# A minibinder against a SUF system NifU family Fe-S cluster assembly protein

The target, a SUF system NifU family protein from Chloroflexota: MQMPDRLDDLYKDIILDHYRRPRNEGLIPDPDLQSTGFNPFCGDQVVLTISLDGDGRISKTGFEGEGCSISQASASMLTTHLCGQTIEEAEALVQTFKGVMQGDELTEEEEDALGDIVALQGVREFPIRIKCALLGWTTLQDAIADYRKTQAG

The starting binder, 77 residues long: SKKKAADIILAAAVFGGLKEEYLEVILEIVKEIEDSEDDDDDISELLELIEEFREKFYDEMDEADQDVLRFMLRLLQ

Predicted starting complex, target first:
């Protein structure tokens, strides 16, 4: 029986913790950023809401979702990690995570930036769940794009 | 060892993203094996429990959950 190192006990336990006790569950009323993401492949849905402070940094995050355990745990990890970041830092985090799901090796700096999110590397062993892991992240990307449209117009 | 095999099955269920109702059953199966007093290489009880799980749930699972279960069964071969 062979299993990749990425399916480590610690990483499994981190995912289970976020699945069983999701952080930031619940939508923020009157958010500065929001979007709904839907994965038609597996039927998962995530609604993401974000508030910014006076300096343009993410001050609060909230999500609600329905679907597989991976999409929910991933959204819980993402929303936890966003607090305190600028929009630009959040976008950079999205690109780093997308690279991880595509098979990129992490630098030490990228591992530090992702923190507990590195636990999701094992999802790559199940290609059908890669889009589930990305759902909250692409939803964030869409929310940022929508926000920027309102700022430009 | 059978406890290591059970842990690998649980890891597959977690990283494979089984829906809540199925993941909870796998957690119960794994707990039964982990609660065993010894840790030998006889995985027949684990295999029996996973085959019973397959027989009960496979046909109602969506395709993504079915793929995870097939992967789990391959790991036990």
């Amino acid at each position: 029986m062979q299993m990749p190192d990425r399916l480590d006990d610690l990483y499994k336990d981190i995912i289970l913790d976020h699945y069983r006790r999701p952080r930031n569950e619940g939508l923020i009323p009157d958010p500065d950023l929001q979007s709904t993401g839907f994965n038609p492949f597996c039927g998962d849905q995530v609604v993401l809401t974000i508030s910014l402070d006076g300096d343009g940094r993410i001050s609060k995050t909230g999500f609600e979702g329905e679907g597989c355990s991976i999409s929910q745990a991933s959204a819980s990890m993402l929303t936890t990690h966003l607090c305190g970041q600028t929009i630009e830092e959040a976008e950079a985090l999205v690109q780093t995570f997308k690279g991880v799901m595509q098979g990129d090796e992490l630098t030490e700096e990228e591992e530090d930036a992702l923190g507990d999110i590195v636990a999701l590397q094992g999802v790559r062993e199940f290609p059908i769940r890669i889009k589930c892991a990305l759902l909250g992240w692409t939803t964030l990307q869409d929310a940022i794009a929508d926000y920027r449209k309102t700022q430009a117009g | 060892s059978k406890k290591k095999a059970a842990d690998i099955i649980l890891a597959a269920a977690v990283f494979g993203g089984l829906k809540e109702e199925y993941l909870e059953v796998i957690l119960e199966i794994v707990k039964e094996i982990e609660d065993s007093e010894d840790d030998d290489d006889d995985i027949s009880e684990l295999l029996e429990l996973i085959e019973e799980f397959r027989e009960k749930f496979y046909d109602e699972m969506d395709e993504a959950d079915q793929d995870v279960l097939r992967f789990m069964l391959r790991l036990l071969q």

The site on the target is mostly helical. One stretch runs from Leu7 through Lys12, Ile15 and Leu16 to Tyr19 and Arg20. Another supplies Gly122, Phe126, Ile128 and Arg129, with Ser69 nearby. The binder faces them with helices 1, 2 and 4 and the loop after helix 1.

Every structure and effect described here is predicted by computer rather than measured. Each variant is built on, and compared with, the best design so far, called the parent sequence.

## Around target Arg129 and the Lys12 helix

D65F replaces Asp65 in binder helix 4, which forms a salt bridge with target Arg129. The binder bearing D65F is predicted to stick less well than the parent sequence. It cannot be placed reliably on the target, but a plausible cause is that phenylalanine has no charge to pair with the arginine.

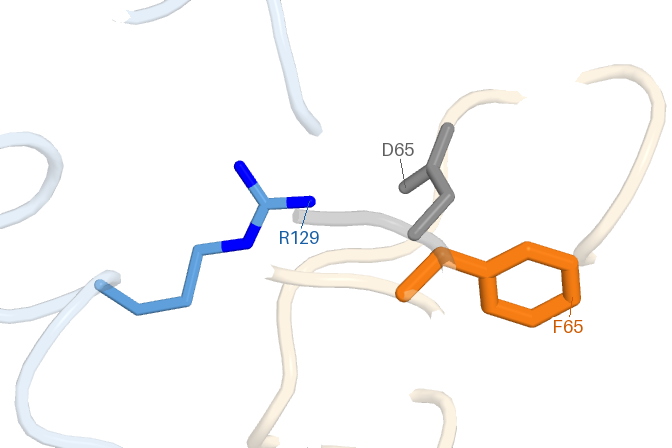
D65F beside target Arg129, with the old side chain gray, the new one orange and target residues blue. Each close-up shows one of several predicted models, with close polar atoms joined by dashes; only those that persist from model to model count as bonds in the text.

G17V changes Gly17 in the binder's loop, whose backbone hydrogen-bonds to target Arg129. The replacement is a predicted loss for binding, and the new contacts are uncertain. Glycine fits tight spaces and allows unusual backbone angles, and valine may compromise either property.

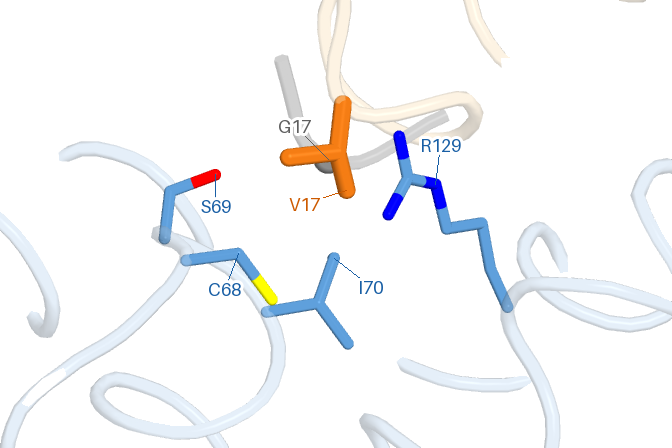
G17V with target Cys68, Ser69, Ile70 and Arg129.

G17W puts tryptophan at the same position beside target Arg129. Per the model, binding moves sharply downward, and no dependable complex emerges. If space is what limits this loop, a large double ring would be especially hard to accommodate.

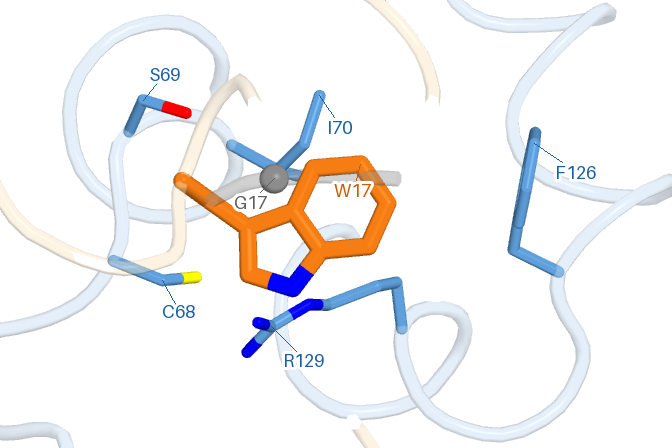
G17W overlaid on the parent's pose, near target Ser69, Phe126 and Arg129.

A5E+D7E+V14W+L27I alters binder helices 1 and 2. Ala5 rests on target Met1, and Asp7 pairs with target Lys12 while lying near Asp9. Val14 nestles against target Lys12, Ile15 and Leu16, and Leu27 grazes target Arg20. Together the replacements make predicted binding much weaker, leaving the bound arrangement unclear. Crowding by Trp14 is one candidate, but the four effects cannot be separated.

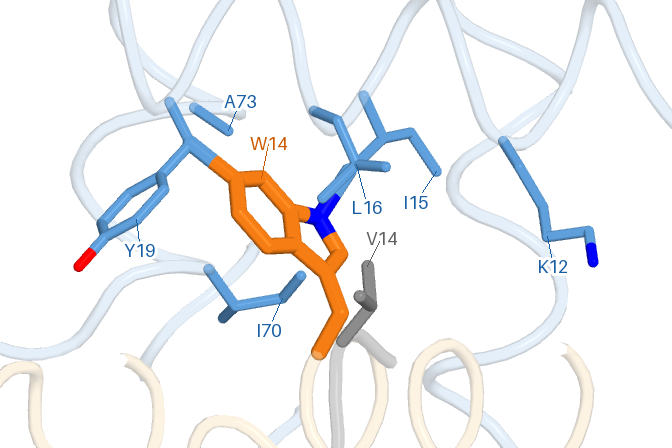
V14W among target Lys12, Ile15, Leu16 and Tyr19.

G17I returns to the loop glycine that bonds to target Arg129. This binder is expected to stick far less well than the parent sequence, and its placement is unreliable. Valine, tryptophan and isoleucine all do worse than glycine, which suggests that the turn needs its small size or its flexibility.

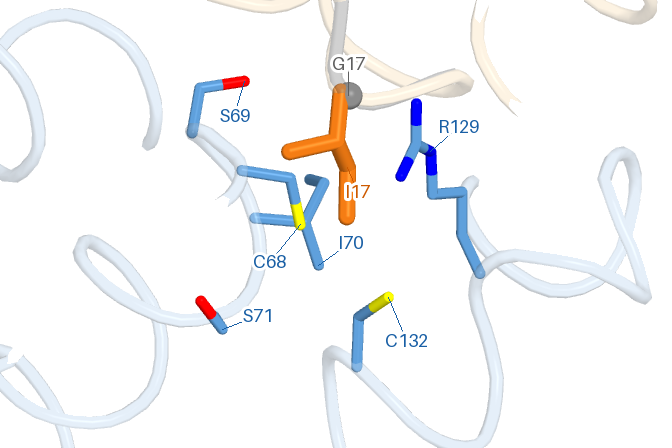
G17I overlaid on the parent's pose, near target Ser69, Ile70 and Arg129.

V14R exchanges the helix 1 valine that lies against target Lys12, Ile15 and Leu16. It is a large computed loss for binding. There is no trustworthy structure to inspect, but arginine would bring a long, positive side chain to a mostly greasy patch beside a lysine.

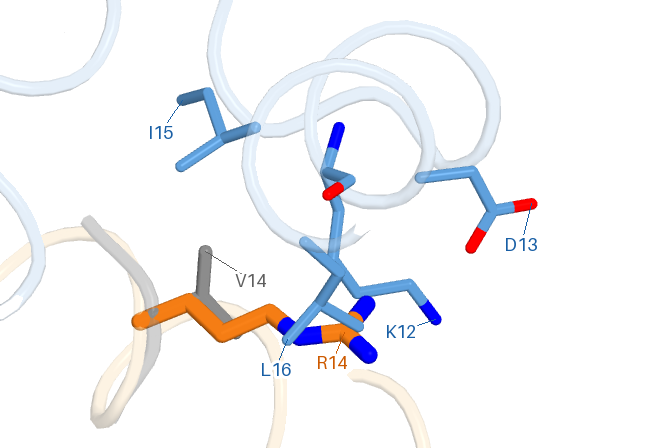
V14R overlaid on the parent's pose, with target Lys12, Asp13, Ile15 and Leu16.

## The surfaces near target Phe126 and Tyr19

V68I adds one carbon to Val68 of binder helix 4, which only brushes target Phe126. Modelled binding moves neither appreciably up nor down. Ile68 sits more fully against the ring, yet that contact brings no evident benefit, and the parent sequence keeps valine.

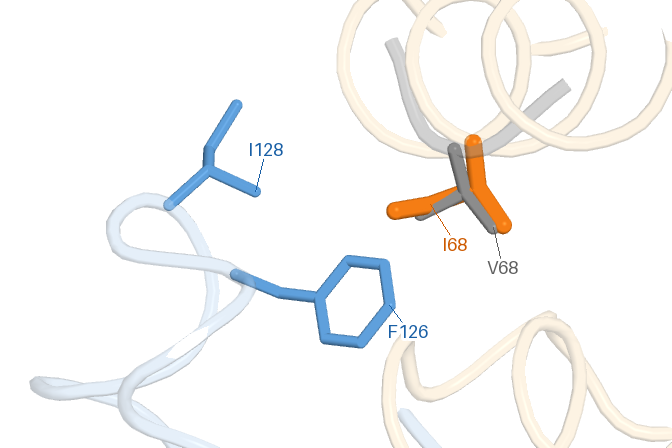
V68I with target Phe126 and Ile128.

L23S replaces Leu23 of binder helix 2, which leans on target Tyr19. It makes predicted binding much weaker, with no clear docking position. Small, polar serine probably cannot cover the tyrosine ring as leucine does, and it may also destabilize the helix.

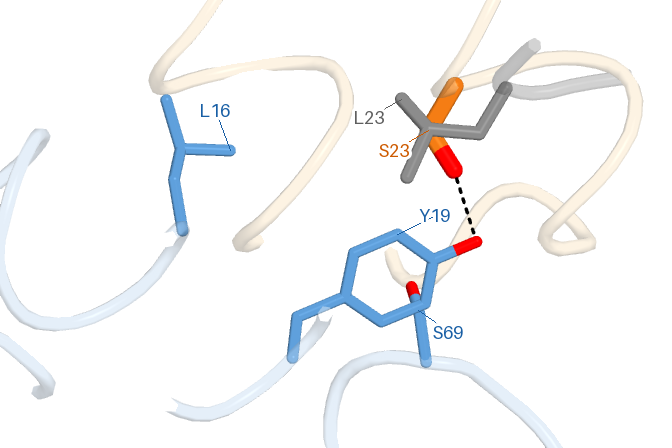
L23S with target Leu16, Tyr19 and Ser69.

F15I changes Phe15 of binder helix 1, which sits among target Leu7, Tyr11, Lys12, Ile15, Gly122 and Phe126. The binder bearing F15I is predicted to stick far better, and it becomes the parent sequence. The isoleucine keeps these neighbors except Tyr11 and adds target Val123.

Other contacts shift too. Binder Ala11 meets target Leu7, Glu63 meets target Ile128, and Glu20 trades its packing against target Tyr19 for a salt bridge with Arg20. Binder Leu18 loses a backbone hydrogen bond to target Ser69, while Lys19 no longer sits near the like charge of target Arg129. The smaller side chain seems to let the whole binder settle differently.

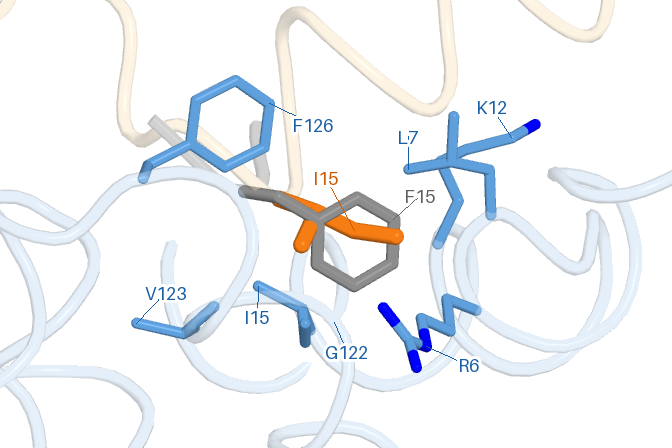
F15I among target Leu7, Lys12, Ile15, Gly122, Val123 and Phe126.

## Along binder helix 1

A11D+V14W+L18Q+V68I is built on this new parent. Ala11 touches target Leu7 and Lys12, and Val14 touches target Lys12, Ile15 and Leu16. Leu18 in the loop skims target Ser69 and Arg129, and Val68 now rests on target Phe126. The combination is a large predicted loss for binding, and its contacts cannot be read with confidence. V14W again comes under suspicion, but placing a charge against target Leu7 could also be costly.

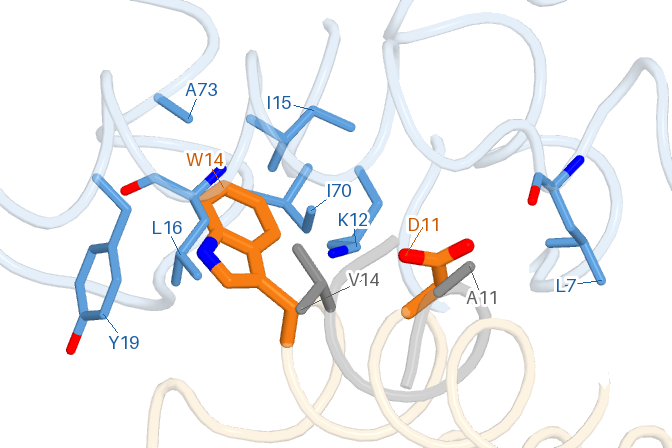
V14W and A11D overlaid on the parent's pose, with target Leu7, Lys12, Ile15 and Leu16.

G16H replaces Gly16 at the end of binder helix 1, another backbone partner of target Arg129. Per the model, binding falls steeply, and the complex is poorly defined. A histidine ring likely obstructs the close approach that the hydrogen bond requires.

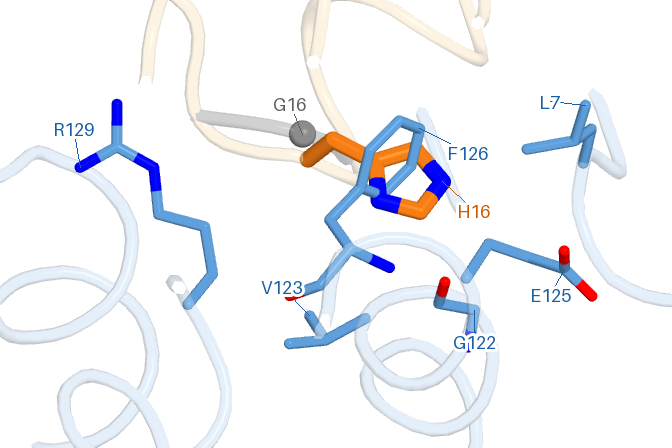
G16H overlaid on the parent's pose, near target Gly122, Val123, Phe126 and Arg129.

I8K changes binder Ile8, which has no consistent target partner in the current parent. It makes predicted binding stronger and is carried forward. Lys8 only just reaches target Leu7, and binder Leu75 gains contact with that leucine. These small changes hardly explain the result, though a positive charge may suit the target's acidic Asp5, Asp8 and Asp9.

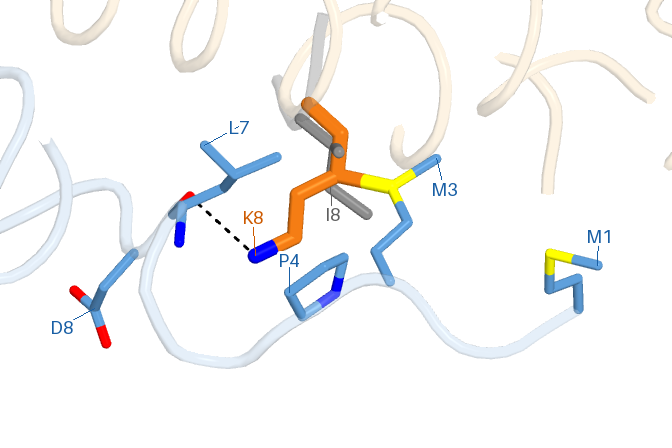
I8K with target Met1, Met3, Pro4, Leu7 and Asp8.

## Binder helix 4 and the charged rim

L10E+E63P+F71V+M72L makes one replacement in helix 1 and three in helix 4. Leu10 lies against target Lys12, Glu63 against target Ile128, and Phe71 against target Leu7, Glu125 and Phe126, while Met72 makes no lasting contact. This binder is computed to stick far less well than the parent sequence.

Glu10 gains a salt bridge with target Lys12, but Pro63 scarcely reaches Ile128 and Val71 retains only Phe126. Binder Ala11 and Leu75 also part from target Leu7. Uncovering that leucine may outweigh the new charge pair, although no single replacement can be blamed.

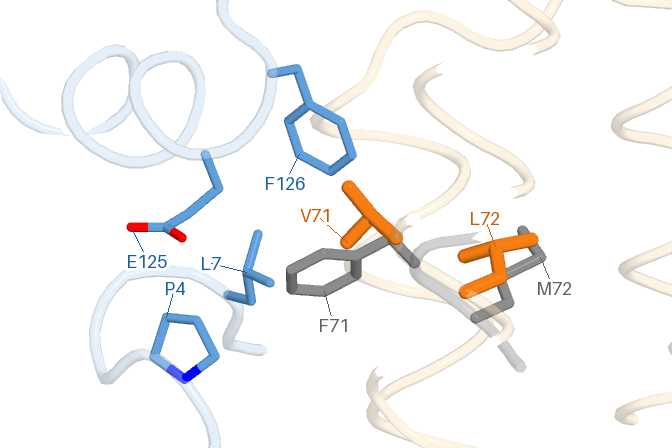
F71V and M72L with target Pro4, Leu7, Glu125 and Phe126.

D67W replaces Asp67 of helix 4, which touches target Ile128. It is roughly binding-neutral in the prediction and is not kept. Trp67 spreads over target Phe126, Pro127 and Ile128, and binder Glu20 regains target Tyr19. However, Glu63 loses target Ile128 and Phe71 loses target Glu125, so the changes may cancel.

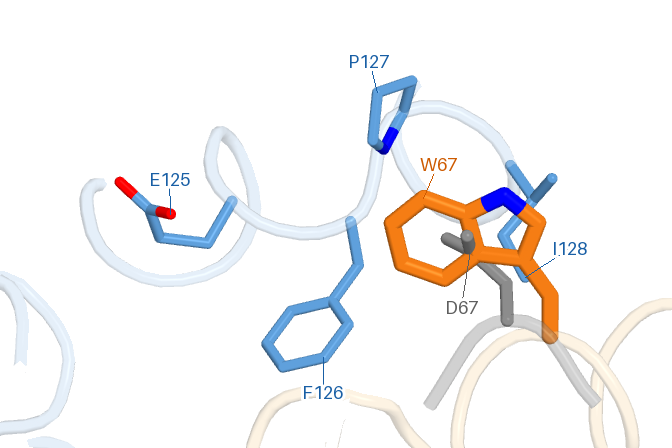
D67W with target Glu125, Phe126, Pro127 and Ile128.

D7R+L27E+E63F+D67E spans three binder helices. Asp7 sits near the like charge of target Asp9, Leu27 lightly touches target Arg20, and Glu63 and Asp67 both meet target Ile128. Modelled binding moves upward, and all four replacements enter the parent sequence.

Arg7 forms a salt bridge with target Asp9, as Glu27 does with target Arg20. Phe63 lies on target Ile128, Glu67 has no regular partner, and Glu20 picks up target Tyr19. Better charge matching and a nonpolar neighbor for Ile128 are plausible reasons, but the credit belongs to the set.

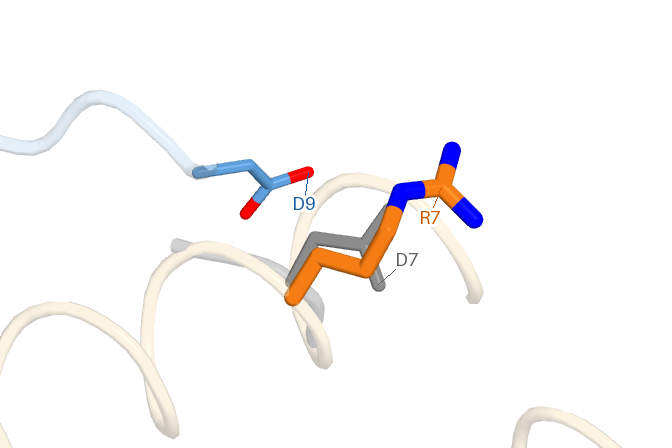
D7R beside target Asp9.

## Contacts with target Tyr19, Ile15 and Ile128

E20F replaces Glu20 of binder helix 2, which rests on target Tyr19, hydrogen-bonds to it and pairs with target Arg20. It makes predicted binding much weaker. Phe20 still lies against the tyrosine but forms neither polar interaction, which suggests that packing alone is insufficient here.

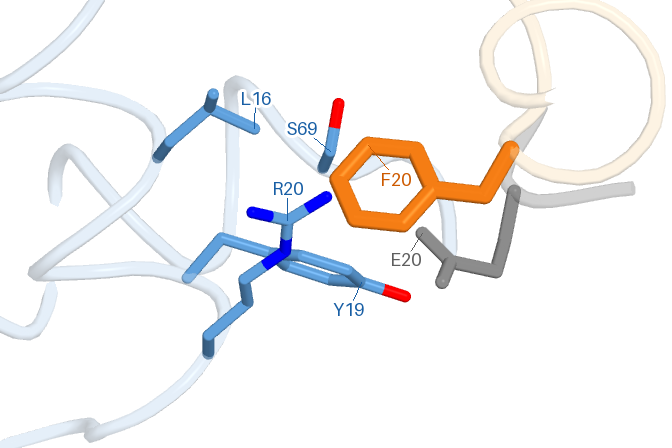
E20F with target Leu16, Tyr19, Arg20 and Ser69.

I15Y changes the binder's Ile15, now surrounded by target Leu7, Tyr11, Lys12, Ile15, Gly122, Val123 and Phe126. The binder bearing I15Y is expected to stick less well than the parent sequence. Tyr15 lacks the contacts with Leu7, Tyr11 and Val123. Since both phenylalanine and tyrosine trail isoleucine, this pocket appears to prefer a compact aliphatic side chain to a ring.

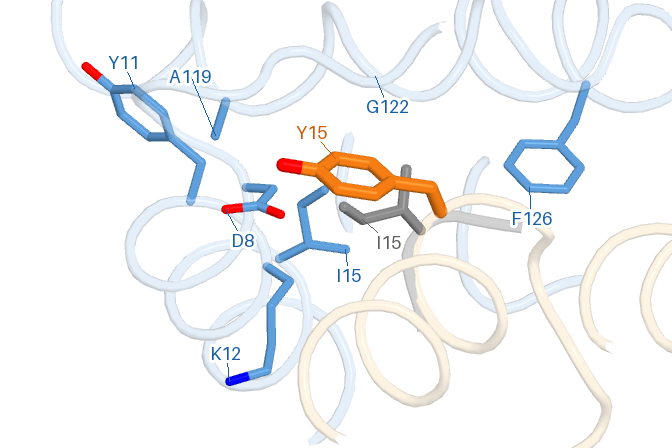
I15Y among target Tyr11, Lys12, Ile15, Gly122 and Phe126.

A64P replaces Ala64 of binder helix 4, a neighbor of target Ile128. It is predicted to be about binding-neutral, so alanine stays. Pro64 keeps the same contact, and is probably tolerated because it sits near the start of the helix, where proline disrupts little.

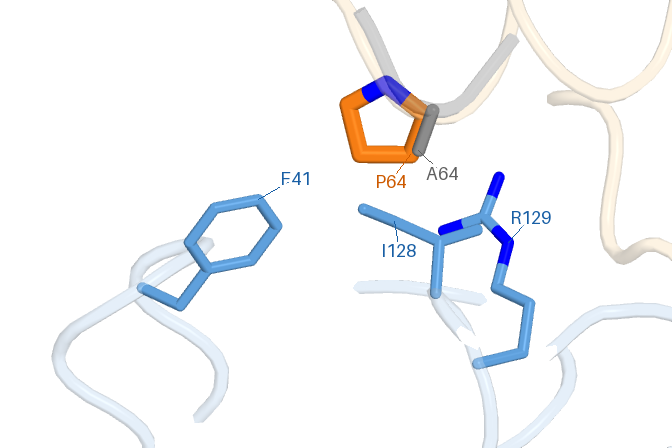
A64P with target Phe41, Ile128 and Arg129.

## What this target wants from a binder

The best design carries D7R+I8K+F15I+L27E+E63F+D67E and is predicted, with a confidently modelled interface, to bind far better than the start.

Its sequence: SKKKAARKILAAAVIGGLKEEYLEVIEEIVKEIEDSEDDDDDISELLELIEEFREKFYDEMDFADQEVLRFMLRLLQ

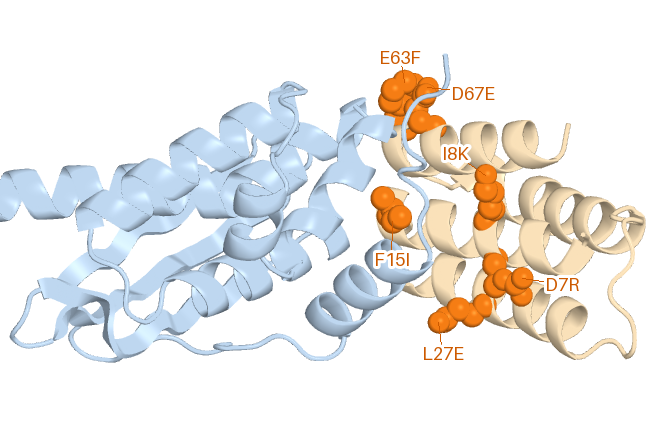
The whole final complex, with the target pale blue, the binder pale orange and side chains that differ from the start as orange spheres.

The predictions favor a nonpolar center of moderate-sized side chains: isoleucine at binder position 15, valine at 14, and leucine at 23 against target Tyr19. They also favor glycine at 16 and 17, where the backbone meets target Arg129. Binder Ala11 and Phe71 cover target Leu7, and Phe63 covers target Ile128, although these positions are tested only in combinations.

Around that center, the predictions favor complementary charges, most clearly binder Glu20 with target Arg20 and binder Asp65 with target Arg129. Arg7 and Glu27 fit the same pattern, as does Lys8, which pairs with target Asp5 in the final model.

The replacements they disfavor put bulk on the two glycines, an aromatic ring at 15, arginine at 14 or serine at 23, or swap a paired acid for phenylalanine. Extra packing at 67 or 68 alone brings no predicted gain.